Engineer: A loop phenylalanine stands out at this site on a DRBM domain-containing protein from Rotaria. The target sequence, possibly a single domain, is: MQQASPIKVINDLARRNKIFVEYRLEKESGPAHAKIYTVRLYVGDKDYVGTERSIKLAQRAAAQLALDDHRNLLITNNYDQDISQTNGKIYS

The starting antibody Fv is: VH: QVQLVQSGAEVKKPGASVKVSCETSGYDFTKDVISWVRQAPGHGLEWMGWIIVESGRTNYAQKLQGRVTMTTDTSTSTAYMELRSLRSDDTAVYYCARTDIVDRVLAYWGQGTLVTVSS VL: DIQMTQSPSSVSASVGDRVTITCRASQGIDDYLAWFQHKPGKAPKLLIYAADNLQSGVPSRFSGSGSGTDFTLTISSLQPEDFATYYCQQYFLTPYTFGQGTRLEIK

Analyst: That residue is target Phe20, with numbering sequential along each chain rather than by an antibody scheme. All structures and binding effects here are computed predictions, and none is an experimental measurement.

Engineer: Heavy-chain Val102 rests against target Arg15. With Val102 to Ile, does the binder become less sticky?

Analyst: No, it is predicted to be about equally sticky. Ile meets the same arginine, and its extra carbon seems to add little. The starting design remains our template, the best so far, on which each variant is built.

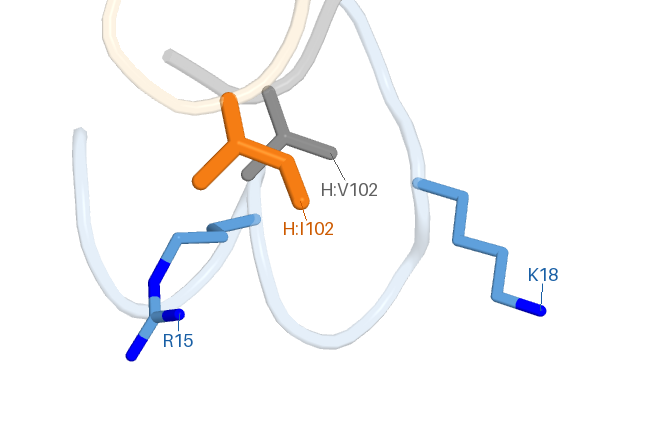
Heavy-chain Val102 to Ile, with the old side chain gray, the new one orange, and target Arg15 and Lys18 blue. Only one of the repeated predictions is pictured each time, with dashes for its possible hydrogen bonds; the text counts only contacts that most of the models share.

Engineer: Light-chain Phe92 lies against target Gln59 and hydrogen-bonds to it through its own backbone. With Phe92 to Ile, is the complex more or less stable?

Analyst: More stable, as modelled, so this becomes the template. Ile only grazes target Tyr23, Lys56 and Gln59, so the contacts don't explain the gain.

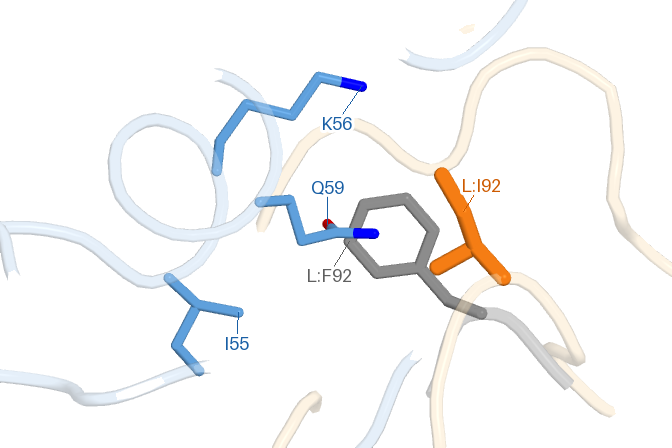
Light-chain Phe92 to Ile, beside target Ile55, Lys56 and Gln59.

Engineer: Light-chain Thr94 pairs backbone to backbone with target Tyr23 and Leu25, and its hydroxyl bonds to the Tyr23 backbone. Before I order Thr94 to Asp, does it hurt binding?

Analyst: Yes, predicted binding suffers badly. Asp keeps the pairing and touches target Glu22 and Arg24, but the hydroxyl bond goes, as does light-chain Asp1's bond to target Glu28. Placing a negative charge beside Glu22 probably adds repulsion.

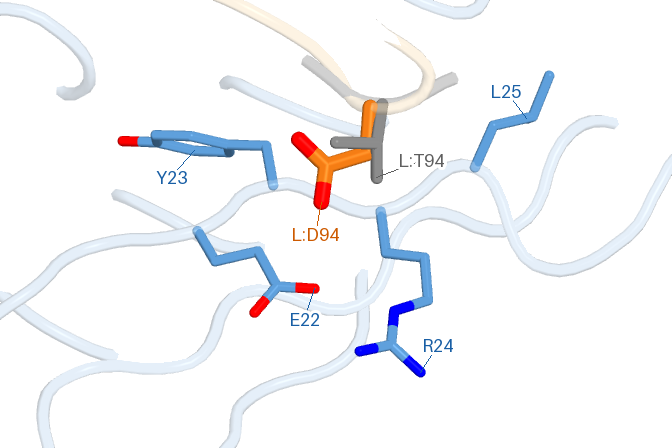
Light-chain Thr94 to Asp, along target Glu22, Tyr23, Arg24 and Leu25.

Engineer: Say we make light-chain Thr94 to Glu, against that same strand. Gain, loss or no real change?

Analyst: A large predicted loss, so Thr stays. No reliable bound arrangement emerges, but both acids may suffer from lacking the hydroxyl and sitting near target Glu22.

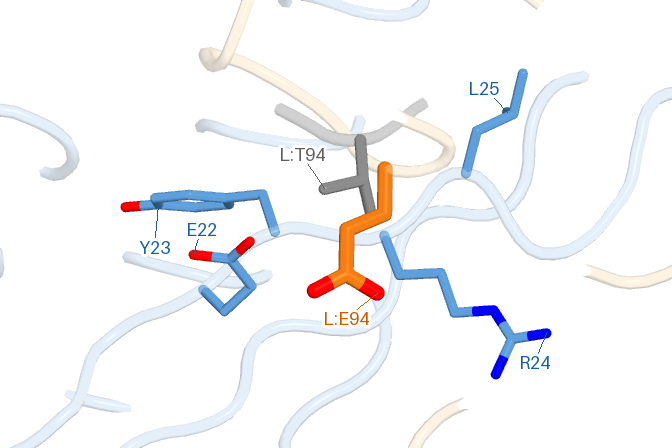
Light-chain Thr94 to Glu, with target Glu22, Tyr23, Arg24 and Leu25.

Engineer: Heavy-chain Trp50 covers target Phe20 and Glu22 and hydrogen-bonds to the latter. Does Trp50 to Glu make the binder less sticky?

Analyst: Yes, far less sticky in the prediction, with no trustworthy placement on the target. Presumably Phe20 loses an aromatic partner while Glu22 faces a like charge.

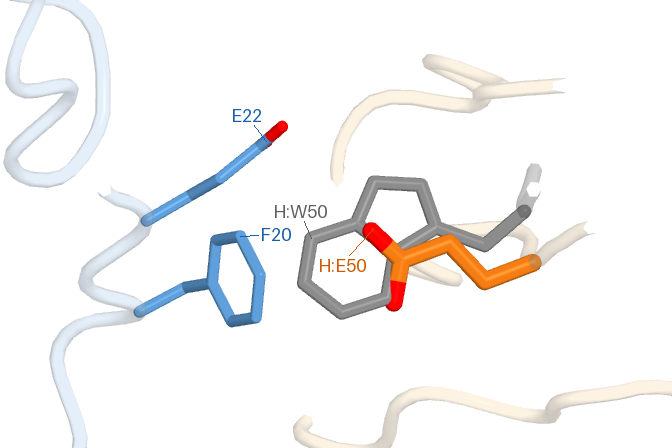
Heavy-chain Trp50 to Glu, with target Phe20 and Glu22.

Engineer: Take heavy-chain Asp103 to Gly and Arg104 to Phe, with light-chain Ile92 to Phe and Pro95 to Leu. Asp103 forms a salt bridge with target Arg15. Arg104 brushes target Asn11, Val21 and Tyr23, Ile92 has its faint contacts, and Pro95 grazes target Leu25. More stable or less?

Analyst: Much less stable, by prediction, and none is kept. The bound geometry is uncertain. Losing the salt bridge or reshaping the loops could matter, but no single change can be blamed.

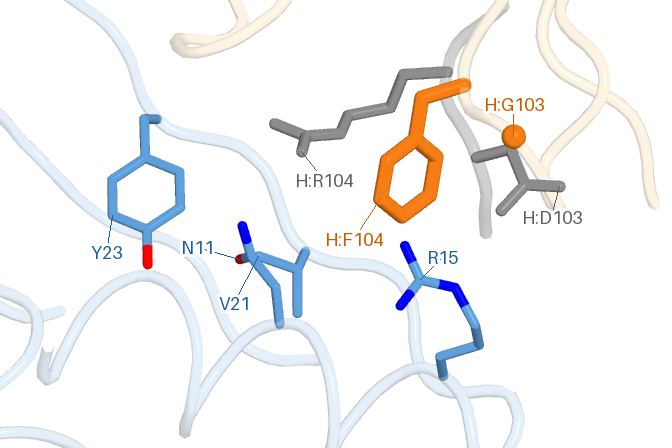
Heavy-chain Arg104 to Phe and Asp103 to Gly, laid onto the earlier design's pose beside target Asn11, Arg15, Val21 and Tyr23.

Engineer: Light-chain Leu93 nestles among target Tyr23, Leu25, Val39, Ile55 and Gln59. Would ordering Leu93 to Ala cost us binding?

Analyst: Yes, binding is expected to suffer. Ala reaches only Tyr23. Despite new contacts elsewhere with target Arg15 and Ile55, a methyl group probably leaves this largely hydrophobic pocket underfilled.

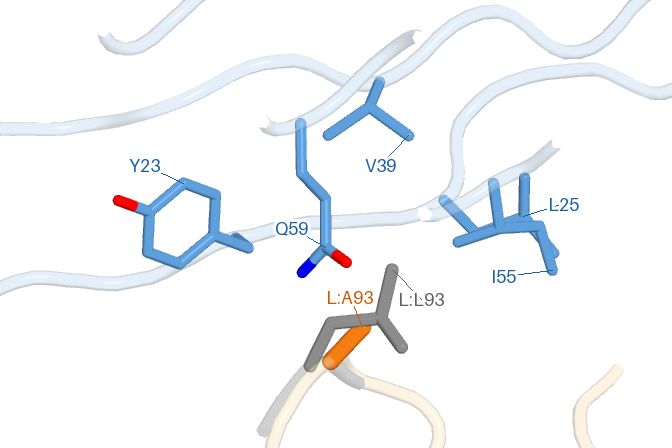
Light-chain Leu93 to Ala, among target Tyr23, Leu25, Val39, Ile55 and Gln59.

Engineer: Suppose heavy-chain Trp50 to Lys replaces the ring over target Phe20 and Glu22. Gain, loss or neither?

Analyst: A large computed loss, so Trp stays. Lys forms a salt bridge with Glu22 but misses Phe20, and heavy-chain Arg57 loses its own bridge to Glu22. Neither charge seems able to replace the broad aromatic surface.

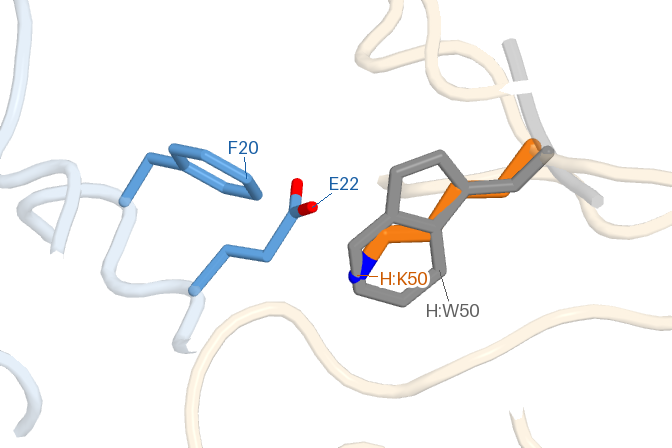
Heavy-chain Trp50 to Lys, beside target Phe20 and Glu22.

Engineer: Consider heavy-chain Thr58 to Ser, Ile101 to Val and Arg104 to Tyr, plus light-chain Asp30 to Asn. Thr58's backbone bonds to target Arg24, Ile101 touches target Phe20, Arg104 skims the surface, and Asp30 forms a salt bridge with target Lys56. Is this variant less sticky?

Analyst: Yes, it is modelled as far less sticky, and the template stands. Val101 and Tyr104 both touch Phe20, and Tyr104 also bonds to the backbone of target Val21. Ser58 and Asn30 make no lasting contact, which may outweigh that, though the effects can't be separated.

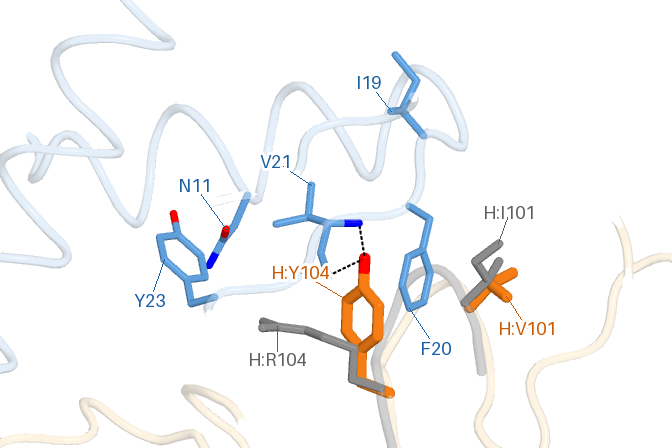
Heavy-chain Arg104 to Tyr and Ile101 to Val, near target Asn11, Ile19, Phe20, Val21 and Tyr23.

Engineer: If light-chain Leu93 to Val goes into the pocket around target Tyr23, Leu25 and Val39, is the complex more or less stable?

Analyst: More stable in the prediction, and it becomes the template. Val touches target Tyr23, Ile55 and Gln59. Heavy-chain Arg57 gains a bond to the backbone of target Gly44 and a salt bridge with target Asp45, while light-chain Ile2 meets Ile55. A compact branched residue may let the surrounding interface settle better.

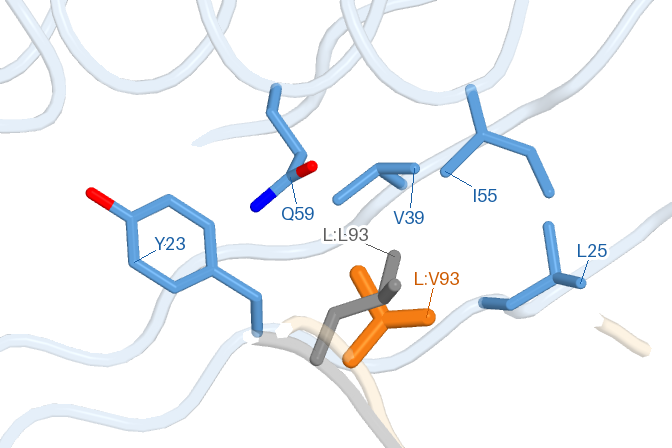
Light-chain Leu93 to Val, among target Tyr23, Leu25, Val39, Ile55 and Gln59.

Engineer: Here are heavy-chain Thr30 to Ala, Thr99 to Val, Ile101 to Val and Val102 to Ser together. Neither threonine has a steady partner, while Ile101 meets target Phe20 and Val102 meets target Arg15. Before I order them, do they hurt?

Analyst: No, they help predicted binding, and all enter the template. Val99 now touches Phe20, Val101 and Ser102 keep the old partners, and Ala30 has none. Extra hydrophobic cover for Phe20 is a plausible reason, but no change is isolated.

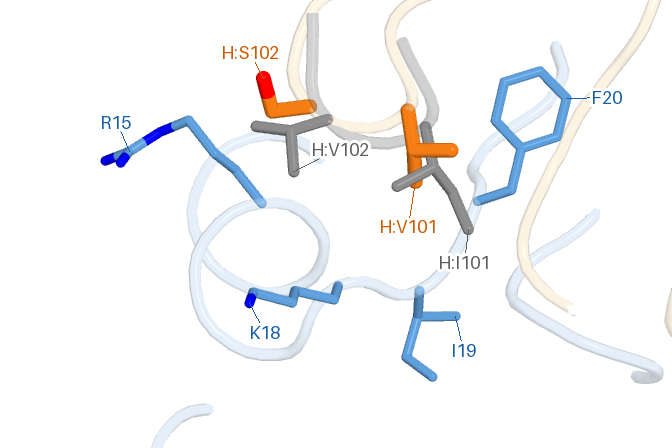
Heavy-chain Ile101 to Val and Val102 to Ser, near target Arg15, Lys18, Ile19 and Phe20.

Engineer: Heavy-chain Asn59 hydrogen-bonds to target Glu22 and leans on target Arg24. Say we make Asn59 to Val. Gain, loss or no real change?

Analyst: A predicted loss, so Asn stays. Val still meets Arg24, but the Glu22 bond disappears, along with light-chain Thr94's hydroxyl bond to target Tyr23. The amide probably supports a small polar network.

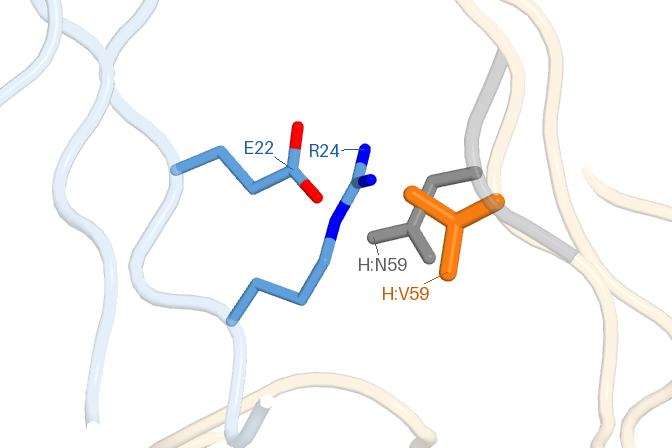
Heavy-chain Asn59 to Val, beside target Glu22 and Arg24.

Engineer: In this template, light-chain Val93 touches target Tyr23, Leu25, Ile55 and Gln59. Does Val93 to Phe leave the binder less sticky?

Analyst: Yes, less sticky as computed. Phe additionally reaches target Val39, but light-chain Ile2 loses Ile55 and heavy-chain Ser102 loses target Arg15. The ring may be bulky enough to shift the binder.

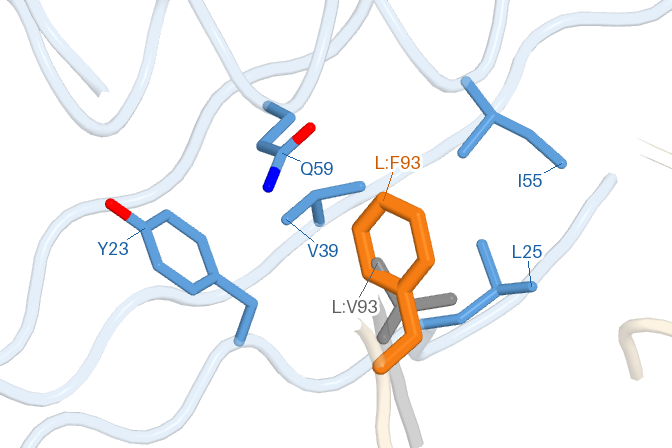
Light-chain Val93 to Phe, among target Tyr23, Leu25, Val39, Ile55 and Gln59.

Engineer: Light-chain Ile92 now rests on target Gln59 and bonds to it through its own backbone. Would Ile92 to Phe make the complex more or less stable?

Analyst: More stable, by prediction, so Phe returns to the template. It keeps that bond and spreads across target Ile7, Ile55, Lys56 and Gln59, while light-chain Val93 trades Gln59 for target Arg24. Since the opposite change helps in the starting design, context seems to matter. Perhaps the ring fits better beside Val93 than Leu93, though the heavy chain also differs.

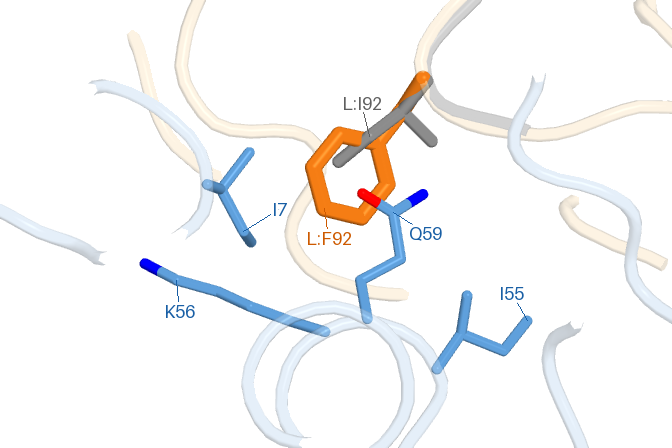
Light-chain Ile92 to Phe, beside target Ile7, Ile55, Lys56 and Gln59.

Engineer: Heavy-chain Val101 sits against target Phe20. Before Val101 to Ile goes on the order sheet, does it hurt?

Analyst: No, it is predicted to be essentially neutral, and Val stays. Ile keeps Phe20 and adds target Ile19, with no evident benefit.

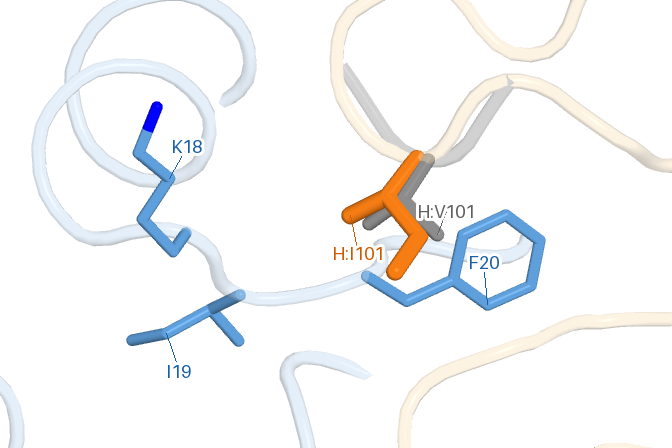
Heavy-chain Val101 to Ile, near target Lys18, Ile19 and Phe20.

Engineer: Light-chain Val93 now contacts target Tyr23, Arg24, Leu25 and Ile55. With Val93 to Ile, is it gain, loss or no real change?

Analyst: No real change in modelled binding, so the template holds. Ile keeps those partners and adds target Val39. Like Val, it branches close to the backbone, a shape this pocket seems to suit.

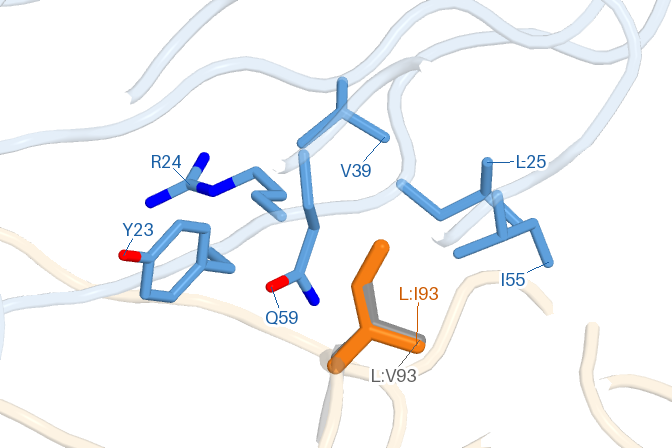
Light-chain Val93 to Ile, among target Tyr23, Arg24, Leu25, Val39, Ile55 and Gln59.

Engineer: Back at the contact with target Phe20, does heavy-chain Val101 to Lys make the binder less sticky?

Analyst: No, about equally sticky in the prediction, and Val is retained. Lys still touches Phe20, probably using its hydrocarbon stem while the charged tip stays in water.

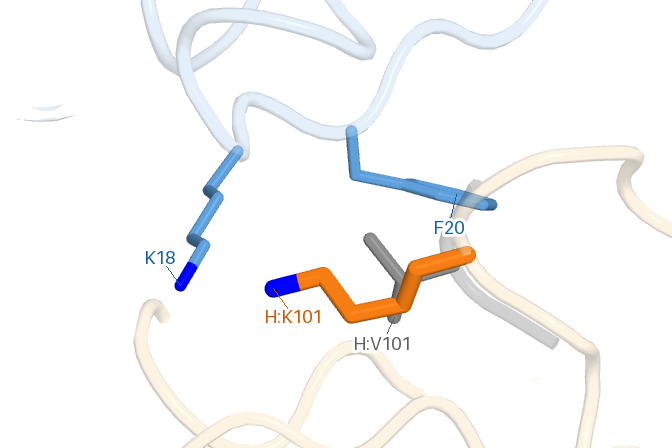
Heavy-chain Val101 to Lys, near target Lys18 and Phe20.

Engineer: Take heavy-chain Glu54 to Tyr, Ser55 to Ala and Val105 to Pro, with light-chain Val93 to Leu. Glu54 and Val105 have no steady target partner, Ser55 grazes target Asp45, and Val93 occupies the pocket by target Tyr23. More stable or less?

Analyst: Far less stable, as predicted, with no dependable bound structure. Proline might distort its loop, or Leu might crowd light-chain Phe92, but the cause is unresolved.

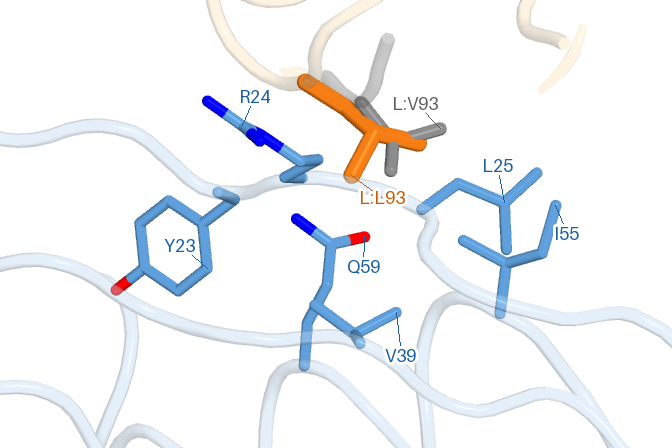
Light-chain Val93 to Leu, with target Tyr23, Arg24, Leu25, Val39, Ile55 and Gln59.

Engineer: Which design comes out best overall?

Analyst: The standing template, which has a confidently modelled interface and is predicted to bind far better than the start. It carries heavy-chain Thr30 to Ala, Thr99 to Val, Ile101 to Val and Val102 to Ser, plus light-chain Leu93 to Val. Its sequence is: VH: QVQLVQSGAEVKKPGASVKVSCETSGYDFAKDVISWVRQAPGHGLEWMGWIIVESGRTNYAQKLQGRVTMTTDTSTSTAYMELRSLRSDDTAVYYCARVDVSDRVLAYWGQGTLVTVSS VL: DIQMTQSPSSVSASVGDRVTITCRASQGIDDYLAWFQHKPGKAPKLLIYAADNLQSGVPSRFSGSGSGTDFTLTISSLQPEDFATYYCQQYFVTPYTFGQGTRLEIK

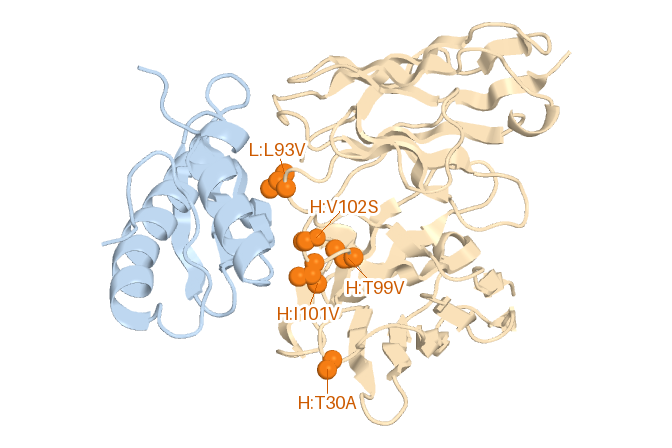
The whole final complex, with the target pale blue, the binder pale orange and side chains that differ from the start as orange spheres.

Engineer: So what does this target want from a binder?

Analyst: The predictions favor a hydrophobic cradle for target Phe20, built from heavy-chain Trp50 with Val33, Ile52, Val99 and Val101. Position 101 accepts Val, Ile or Lys, whereas Trp50 tolerates neither Glu nor Lys.

Along the target strand from Glu22 to Leu25, they favor polar matching. Light-chain Thr94 supplies backbone pairing and a hydroxyl, while heavy-chain Asn59 and Arg57 offer Glu22 an amide and a positive charge.

By target Tyr23 and Ile55, they favor Val or Ile at light-chain position 93, with Phe92 alongside in the final context and light-chain Asp30 facing target Lys56. They argue against acids at light-chain 94, a tiny or aromatic residue at light-chain 93, and removing the hydrogen bond at heavy-chain 59. A new contact is no guarantee of better predicted binding, especially when it displaces existing ones.